# Mutating a minibinder against an Embleya pyridoxamine 5'-phosphate oxidase

A tryptophan on a β-strand marks this site on pyridoxamine 5'-phosphate oxidase from Embleya. The site also includes leucines, arginines and a helix bearing glutamates.

Target sequence: MSEDLVTTRPLARRETLELMAGARVGRVVVSEGALPAVHLVTFAFDGESVVFRAPADSTLAKAAGDAVVAFQADHIDPTTLTGWTGTITGHASRVRAPAAVVRPEHPLSEAGHGQNQAWFSITSELVTGLLVRHTTGSGAPSGQATGAGSAPSSGA

Starting minibinder, 79 residues long: SRILRAKSPKLTINDPARKKYVIFSETPNKLTFYIESDPKPLYALDFDPKNGNITRFYRLDGEEPDIDASDISVEVLDN

Co-folded model of the target and the binder:
């Protein structure tokens, strides 16, 4: 029988935020009536707050204007099943576009389009992170440490 | 010959004890990893994707690294 295991390890708040700061796409989870709804967004951090934009007349914009929401981002390699996930629960509100976004080099600048967009911020009140690891049951990480972790040619 | 994925940078640590390290996230300008025998500290290397020059080396928990940055190099592979 396969001995492959996917295990998780909790990450501290700071570790989680550092990892999430390297991603550009995440999911905002809101309540729309009695139902949860998940919205894909591009995002960036402004300090510890998540900043994203949405069309001003969208259901996301209506739900994120003054509500507690969740936000999730991750990076998990589908081949090795190794990576991380982070979730922020906090208060979302409409904000002015952050000063960092108006710079040409900012990840959210030039996303395109802009007419009729509104900006939102999620305060990082509760942060939960997990490191995801995959082992093969033989003691070696799958597709990872034997090649990528130490390169013999670089050591020469 | 080229060992891994052509787009993935290679992390080299000059470690006489030959510790194994596990890369758990890679982007064009950042590697994150841990040491298999001491997996609690998580590390990040920021580097220039054109040449592999390390611009920042740090622990994700904010403590000081106990690995000397001079022992680490990144090799950027062509596509």
């Amino acid at each position: 029988m396969s001995e492959d295991l996917v295990t998780t390890r909790p990450l501290a708040r700071r570790e989680t935020l550092e990892l999430m700061a390297g991603a550009r796409v995440g999911r905002v989870v809101v309540s729309e009536g009695a139902l949860p709804a998940v919205h894909l967004v591009t995002f960036a951090f402004d300090g510890e707050s998540v900043v994203f934009r949405a069309p001003a007349d969208s259901t996301l914009a209506k739900a994120a204007g003054d509500a507690v929401v969740a936000f999730q981002a991750d990076h998990i390699d589908p081949t090795t099943l190794t990576g991380w996930t982070g979730t922020i629960t906090g208060h979302a509100s409409r904000v002015r576009a952050p000063a960092a976004v108006v710079r040409p080099e900012h990840p959210l600048s030039e996303a395109g389009h802009g007419q009729n967009q509104a900006w939102f911020s999620i305060t990082s009140e509760l942060v939960t992170g997990l490191l995801v690891r995959h082992t093969t049951g033989s003691g070696a990480p799958s597709g990872q440490a034997t090649g990528a972790g130490s390169a013999p040619s670089s050591g020469a | 010959s080229r060992i891994l994925r052509a787009k993935s940078p290679k992390l080299t640590i000059n470690d006489p004890a030959r510790k194994k390290y596990v890369i758990f996230s890679e982007t064009p300008n950042k590697l994150t990893f841990y040491i298999e025998s001491d997996p609690k500290p998580l590390y990040a290397l920021d580097f220039d994707p054109k040449n592999g020059n390390i611009t920042r080396f740090y622990r994700l928990d904010g403590e000081e690294p106990d690995i000397d940055a001079s022992d680490i190099s990144v090799e950027v592979l062509d596509n």

The consequences of each mutation are deduced from how a predictive model rates the interface, so structures and outcomes alike are computed, not measured. Mutations are always in the binder, and each mutant is made from and compared with the incumbent, the best design so far.

## E75P

E75, on binder strand 6, has no lasting contact with the target. What does proline do there?

The mutant is a poorer predicted binder and cannot be placed reliably on the target. Proline lacks a backbone amide hydrogen and may disturb the strand.

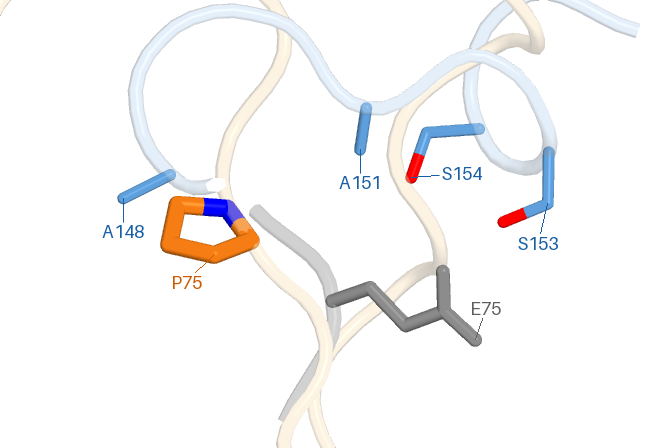
E75P overlaid on the earlier pose, with the old side chain gray, the new one orange and target A148, A151, S153 and S154 blue. Here and below, any dashes link polar atoms that lie close in one sampled model; the text goes by what most predictions agree on, which may be fewer bonds.

## Y34D/L60N

Binder Y34, on strand 3, rests against target L131 and R133, while loop residue L60 meets target E15 and L19. How do polar replacements fare?

They make a poorer predicted binder whose position is uncertain. Both sacrifice nonpolar surface, a plausible cost, but their effects cannot be separated.

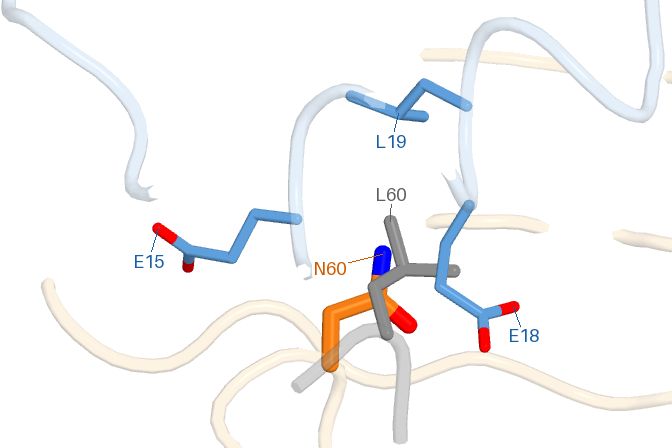
L60N with target E15, E18 and L19.

## T12N

T12, on binder strand 1, makes no consistent target contact. Does a switch to asparagine matter?

Yes: the result is a poorer predicted binder with no dependable placement. Contacts do not explain this, though asparagine generally suits strands less well than threonine.

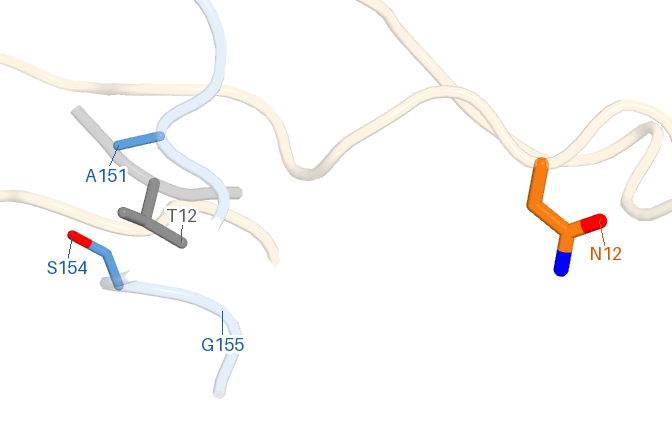
T12N overlaid on the earlier pose, near target A151, S154 and G155.

## T12S

What if the same threonine, free of lasting target contacts, becomes serine?

Predicted binding is about unchanged, and the starting design remains the incumbent. The binder shifts, with S12 still forming no regular contact. A small hydroxyl side chain may be enough here.

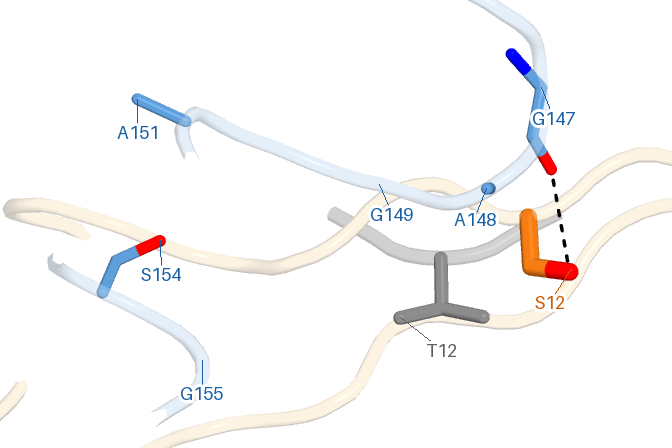
T12S with target G147, A148, G149 and A151.

## F24E

F24, on binder strand 2, nestles against target L19, G83, W84 and L131. What follows when it becomes glutamate?

A poorer predicted binder follows, with no convincing docked arrangement. Burying a carboxylate against this largely nonpolar patch is probably costly.

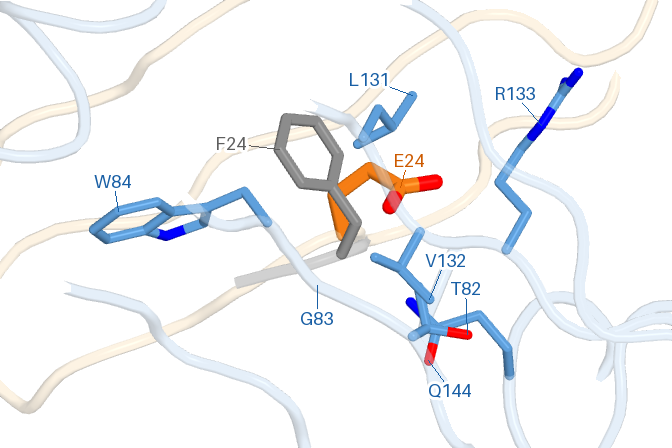
F24E overlaid on the earlier pose, beside target G83, W84, L131 and R133.

## T32L

T32, on binder strand 3, only grazes target L19. How does leucine compare?

This mutant is a poorer predicted binder, and its pose is unresolved. Leucine is more hydrophobic, but it branches farther from the backbone than threonine and may fit this strand position badly.

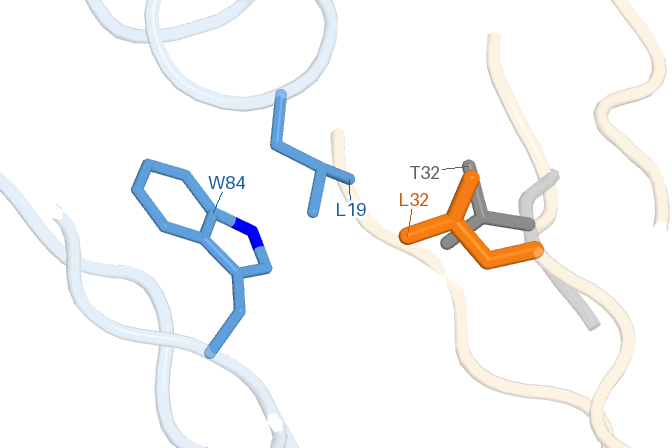
T32L overlaid on the earlier pose, with target L19 and W84.

## V22I/D61L

Binder V22, on strand 2, leans on target Q144, and loop residue D61 lies near the like charge of target E15. What comes of enlarging one and neutralizing the other?

The pair gives a poorer predicted binder that finds no clear placement. Any relief of repulsion is apparently outweighed, though either mutation could be responsible.

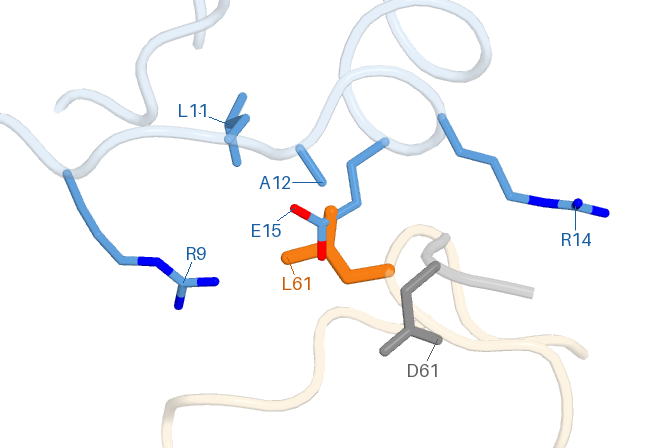
D61L overlaid on the earlier pose, near target R9, L11, R14 and E15.

## E36F/P39T

In a binder loop, E36 brushes target P141, and the backbone of P39 hydrogen-bonds to target R9. How do phenylalanine and threonine perform there?

Together they yield a poorer predicted binder, without a trustworthy pose. Losing proline may loosen the loop, or the aromatic ring may be hard to accommodate.

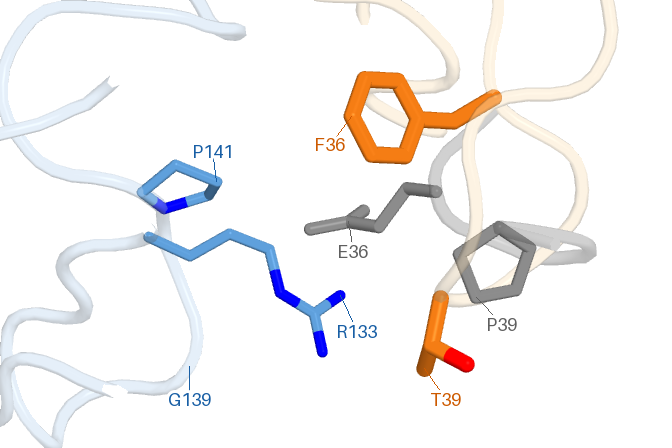
E36F/P39T overlaid on the earlier pose, with target R133, G139 and P141.

## V22S/L60Y

Binder V22 touches target Q144, and binder L60 lies against target E15 and L19. What happens when the first shrinks and the second grows?

The mutant is a poorer predicted binder, so the starting design stays. Its docking is too uncertain to interpret, although serine could weaken the strand or tyrosine could crowd the target helix.

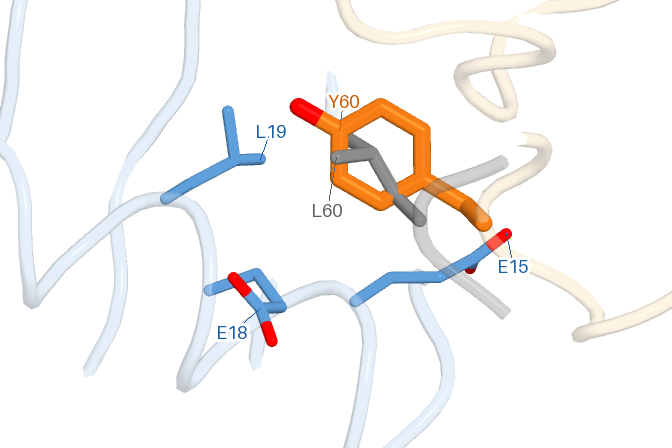
L60Y overlaid on the earlier pose, beside target E15, E18 and L19.

## F24L/K40D

Binder F24 covers target L19, G83, W84 and L131, while loop residue K40 hydrogen-bonds through its backbone to target R9. What do a smaller hydrophobe and a reversed charge bring?

They bring a better predicted binder, which becomes the incumbent. In a shifted pose, binder L24 contacts target G83 and L131. Binder D40 rests against target R9 and forms a salt bridge with it, although it also approaches the negative charge of target E15. Elsewhere, binder K30 gains a salt bridge to target E18, and binder P39 settles against target R133.

Removing a positive charge beside an arginine may help, as may leucine's fit, but neither mutation can take the credit alone.

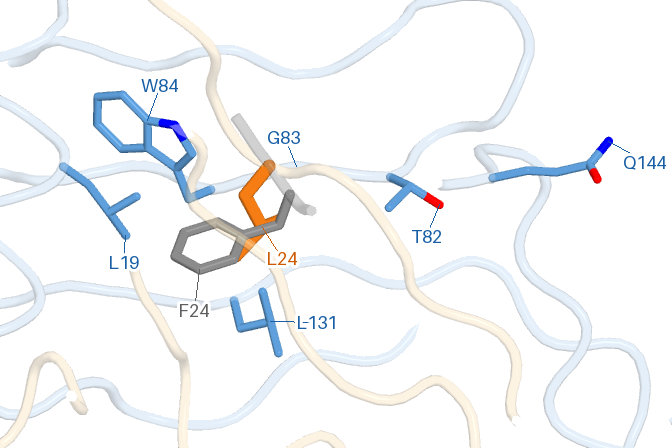
F24L with target L19, G83, W84 and L131.

## E36V

In the new incumbent, binder loop residue E36 skims target R133 and G139. What is the effect of valine?

The mutant is a better predicted binder, and E36V is carried forward with F24L/K40D. V36 packs against target P141, suggesting that a compact nonpolar group suits the proline ring.

As the pose adjusts, the backbone hydrogen bond to target R9 passes from binder P39 to D40. That aspartate stops packing against target R9 but also escapes the nearby charge of target E15, which may contribute.

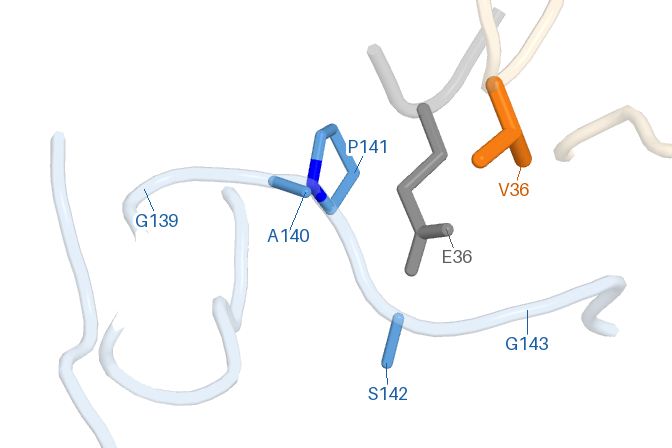
E36V with target G139, A140, P141 and S142.

## I23Y

I23, on binder strand 2, makes only glancing contact with target A145 and G147. How does tyrosine fare?

It makes a far poorer predicted binder. Y23 holds no stable target contact, and the binder moves, bringing its L60 against target L19. These changes hardly explain so large a loss; perhaps the β-branched isoleucine supports the strand or the fold.

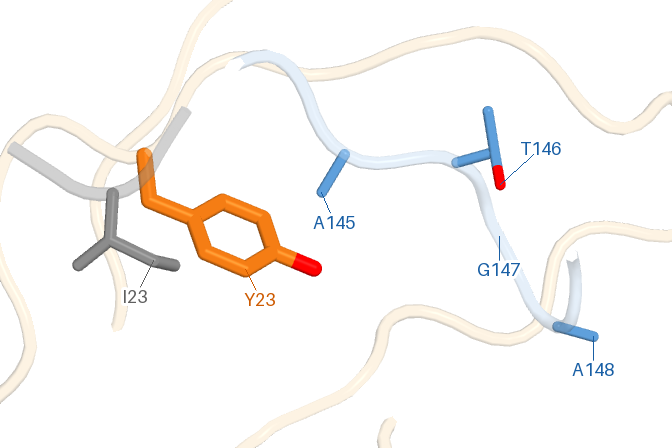
I23Y with target A145, T146, G147 and A148.

## Y21F

Y21, also on binder strand 2, shares a backbone-to-backbone hydrogen bond with target A145. What does removing its hydroxyl do?

The mutant is neither a better nor a poorer predicted binder to any clear degree, and the incumbent keeps Y21. After a shift in pose, F21 lies against target A145. The hydroxyl appears dispensable.

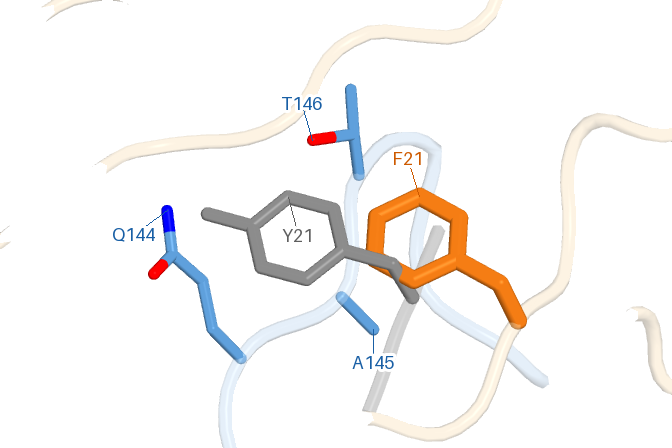
Y21F with target Q144, A145 and T146.

## L60P

Binder L60 now sits against target E15 and E18, and its backbone hydrogen-bonds to target R14. What happens with proline in this loop?

A poorer predicted binder results. P60 still touches both target glutamates but loses the hydrogen bond. In the altered pose, binder P39 hydrogen-bonds through its backbone to target R9, binder L42 meets target L11, and binder D61 nears the like charge of target E15. The lost bond and added repulsion may outweigh the gains.

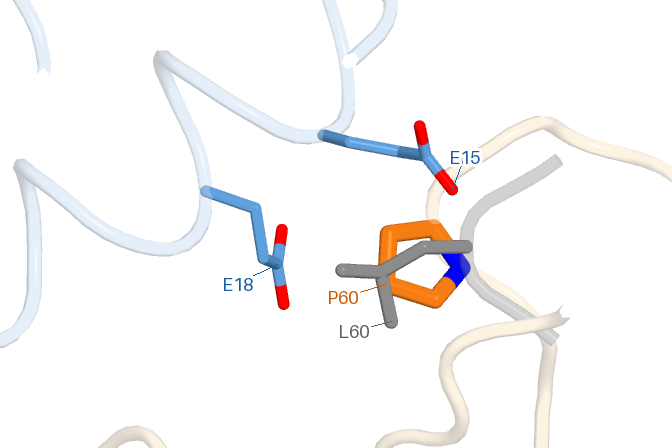
L60P with target E15 and E18.

## Y21F/L24K

Binder Y21 pairs its backbone with target A145. Binder L24 contacts target L19, G83 and L131 and makes a backbone hydrogen bond to target W84. How does changing both turn out?

This is a far poorer predicted binder, with no credible pose. Because Y21F alone makes little difference, L24K is the likely cause. As with glutamate, a charged side chain seems ill suited to the nonpolar patch.

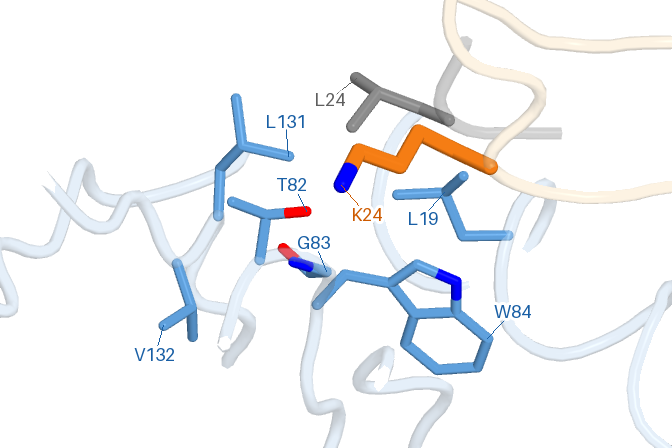
L24K with target L19, G83, W84 and L131.

## D40Y

Binder D40 holds target R9 through both a salt bridge and a backbone hydrogen bond. What if tyrosine takes its place?

The two designs are comparable predicted binders, and D40 stays. Y40 keeps the backbone bond and lies against target R9, while a shift brings binder D61 near the like charge of target E15. Aromatic packing against arginine may compensate for the salt bridge, so a negative charge seems optional here.

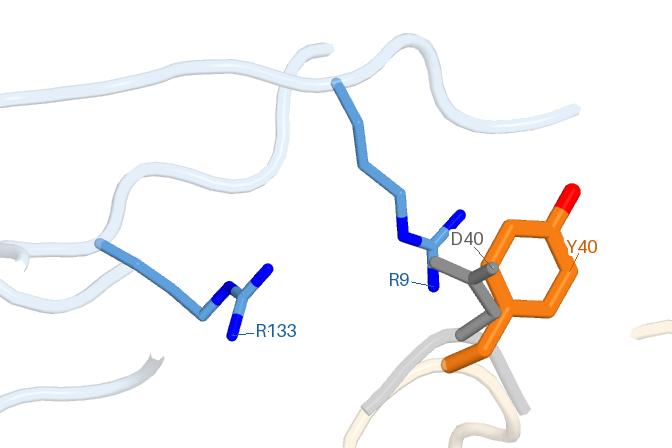
D40Y with target R9 and R133.

## E26L/L42V

Binder E26, on strand 2, lightly touches target A148 and S150, and loop residue L42 presses on target E15. What do leucine and valine do in their places?

The combination is a poorer predicted binder. L26 has no persistent contact, and V42 merely brushes target R9, L11, E15 and L131. As the pose moves, binder L24 gains packing with target W84 and binder Y34 hydrogen-bonds to the backbone of target H134, but binder T32 loses its packing with target L19. Looser contact with the target helix may be the cost, though neither mutation is isolated.

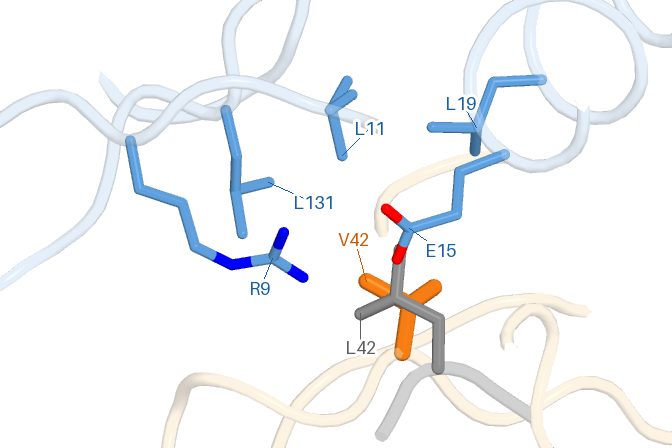
L42V with target R9, L11, E15, L19 and L131.

## T32I

In the incumbent, T32 on binder strand 3 rests against target L19. How does isoleucine compare?

The mutant is a far better predicted binder and takes over as the incumbent. I32 packs against target E18 as well as L19. Isoleucine keeps threonine's strand-friendly β-branch while adding nonpolar surface, which probably improves the fit against the helix. That would also account for the poorer result with leucine, although T32L is tested in the starting design, so the comparison is imperfect.

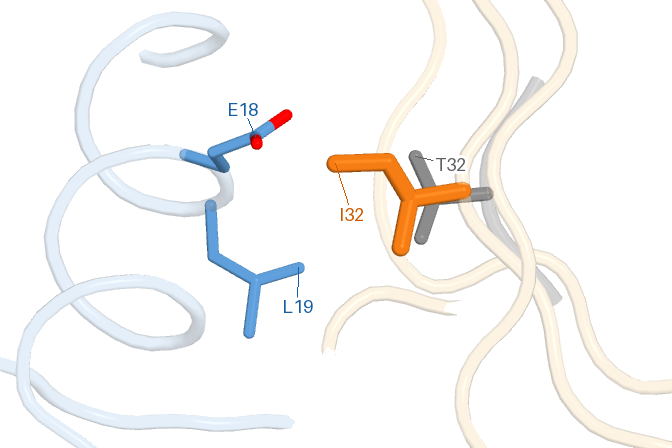
T32I with target E18 and L19.

## F24L/T32I/E36V/K40D

The best design overall carries these four mutations. It is a far better predicted binder than the start, and its interface is modelled with confidence.

Final sequence: SRILRAKSPKLTINDPARKKYVILSETPNKLIFYIVSDPDPLYALDFDPKNGNITRFYRLDGEEPDIDASDISVEVLDN

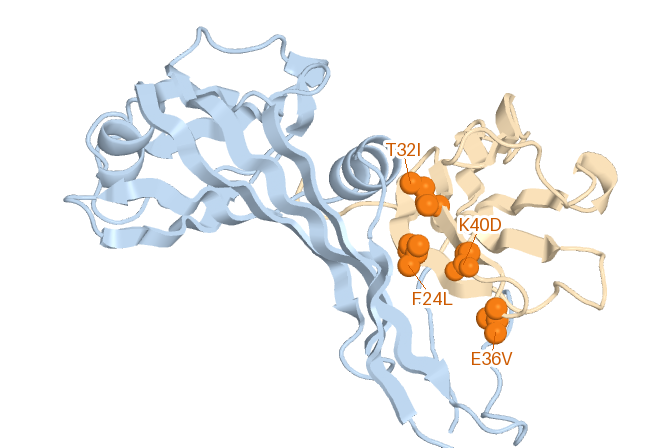
The whole final complex, with the target pale blue, the binder pale orange and the side chains that differ from the start as orange spheres.

## What this target wants

The predictions favor a nonpolar center built on binder positions 24 and 32. Leucine at 24 covers target L19, G83 and L131 while its backbone bonds to target W84. Position 32 does best with the β-branched hydrophobe isoleucine, against target E18 and L19. Alongside them, binder I23 meets target S150 and binder T27 meets target G22.

Around this center, the favored design engages the target's charged residues. On the acidic helix, binder K30 forms a salt bridge and binder Y58 a hydrogen bond with target E18. Binder leucines 42 and 60 lie against target E15, with L60 also reaching target E18. Among the arginines, binder Y34 and P39 rest on target R133, and binder D40 forms salt bridges with target R9 and R133 plus a backbone bond to the former. Tyrosine serves about as well at 40 where tested. Valine is preferred to glutamate at binder position 36, although its contact with target P141 is not among the main ones in the final complex.

The predictions disfavor either charge at binder position 24, leucine at 32, tyrosine at 23 and proline at 60. They also argue against residues that suit strands poorly, such as asparagine at 12 or proline at 75, even where the binder makes no lasting contact with the target.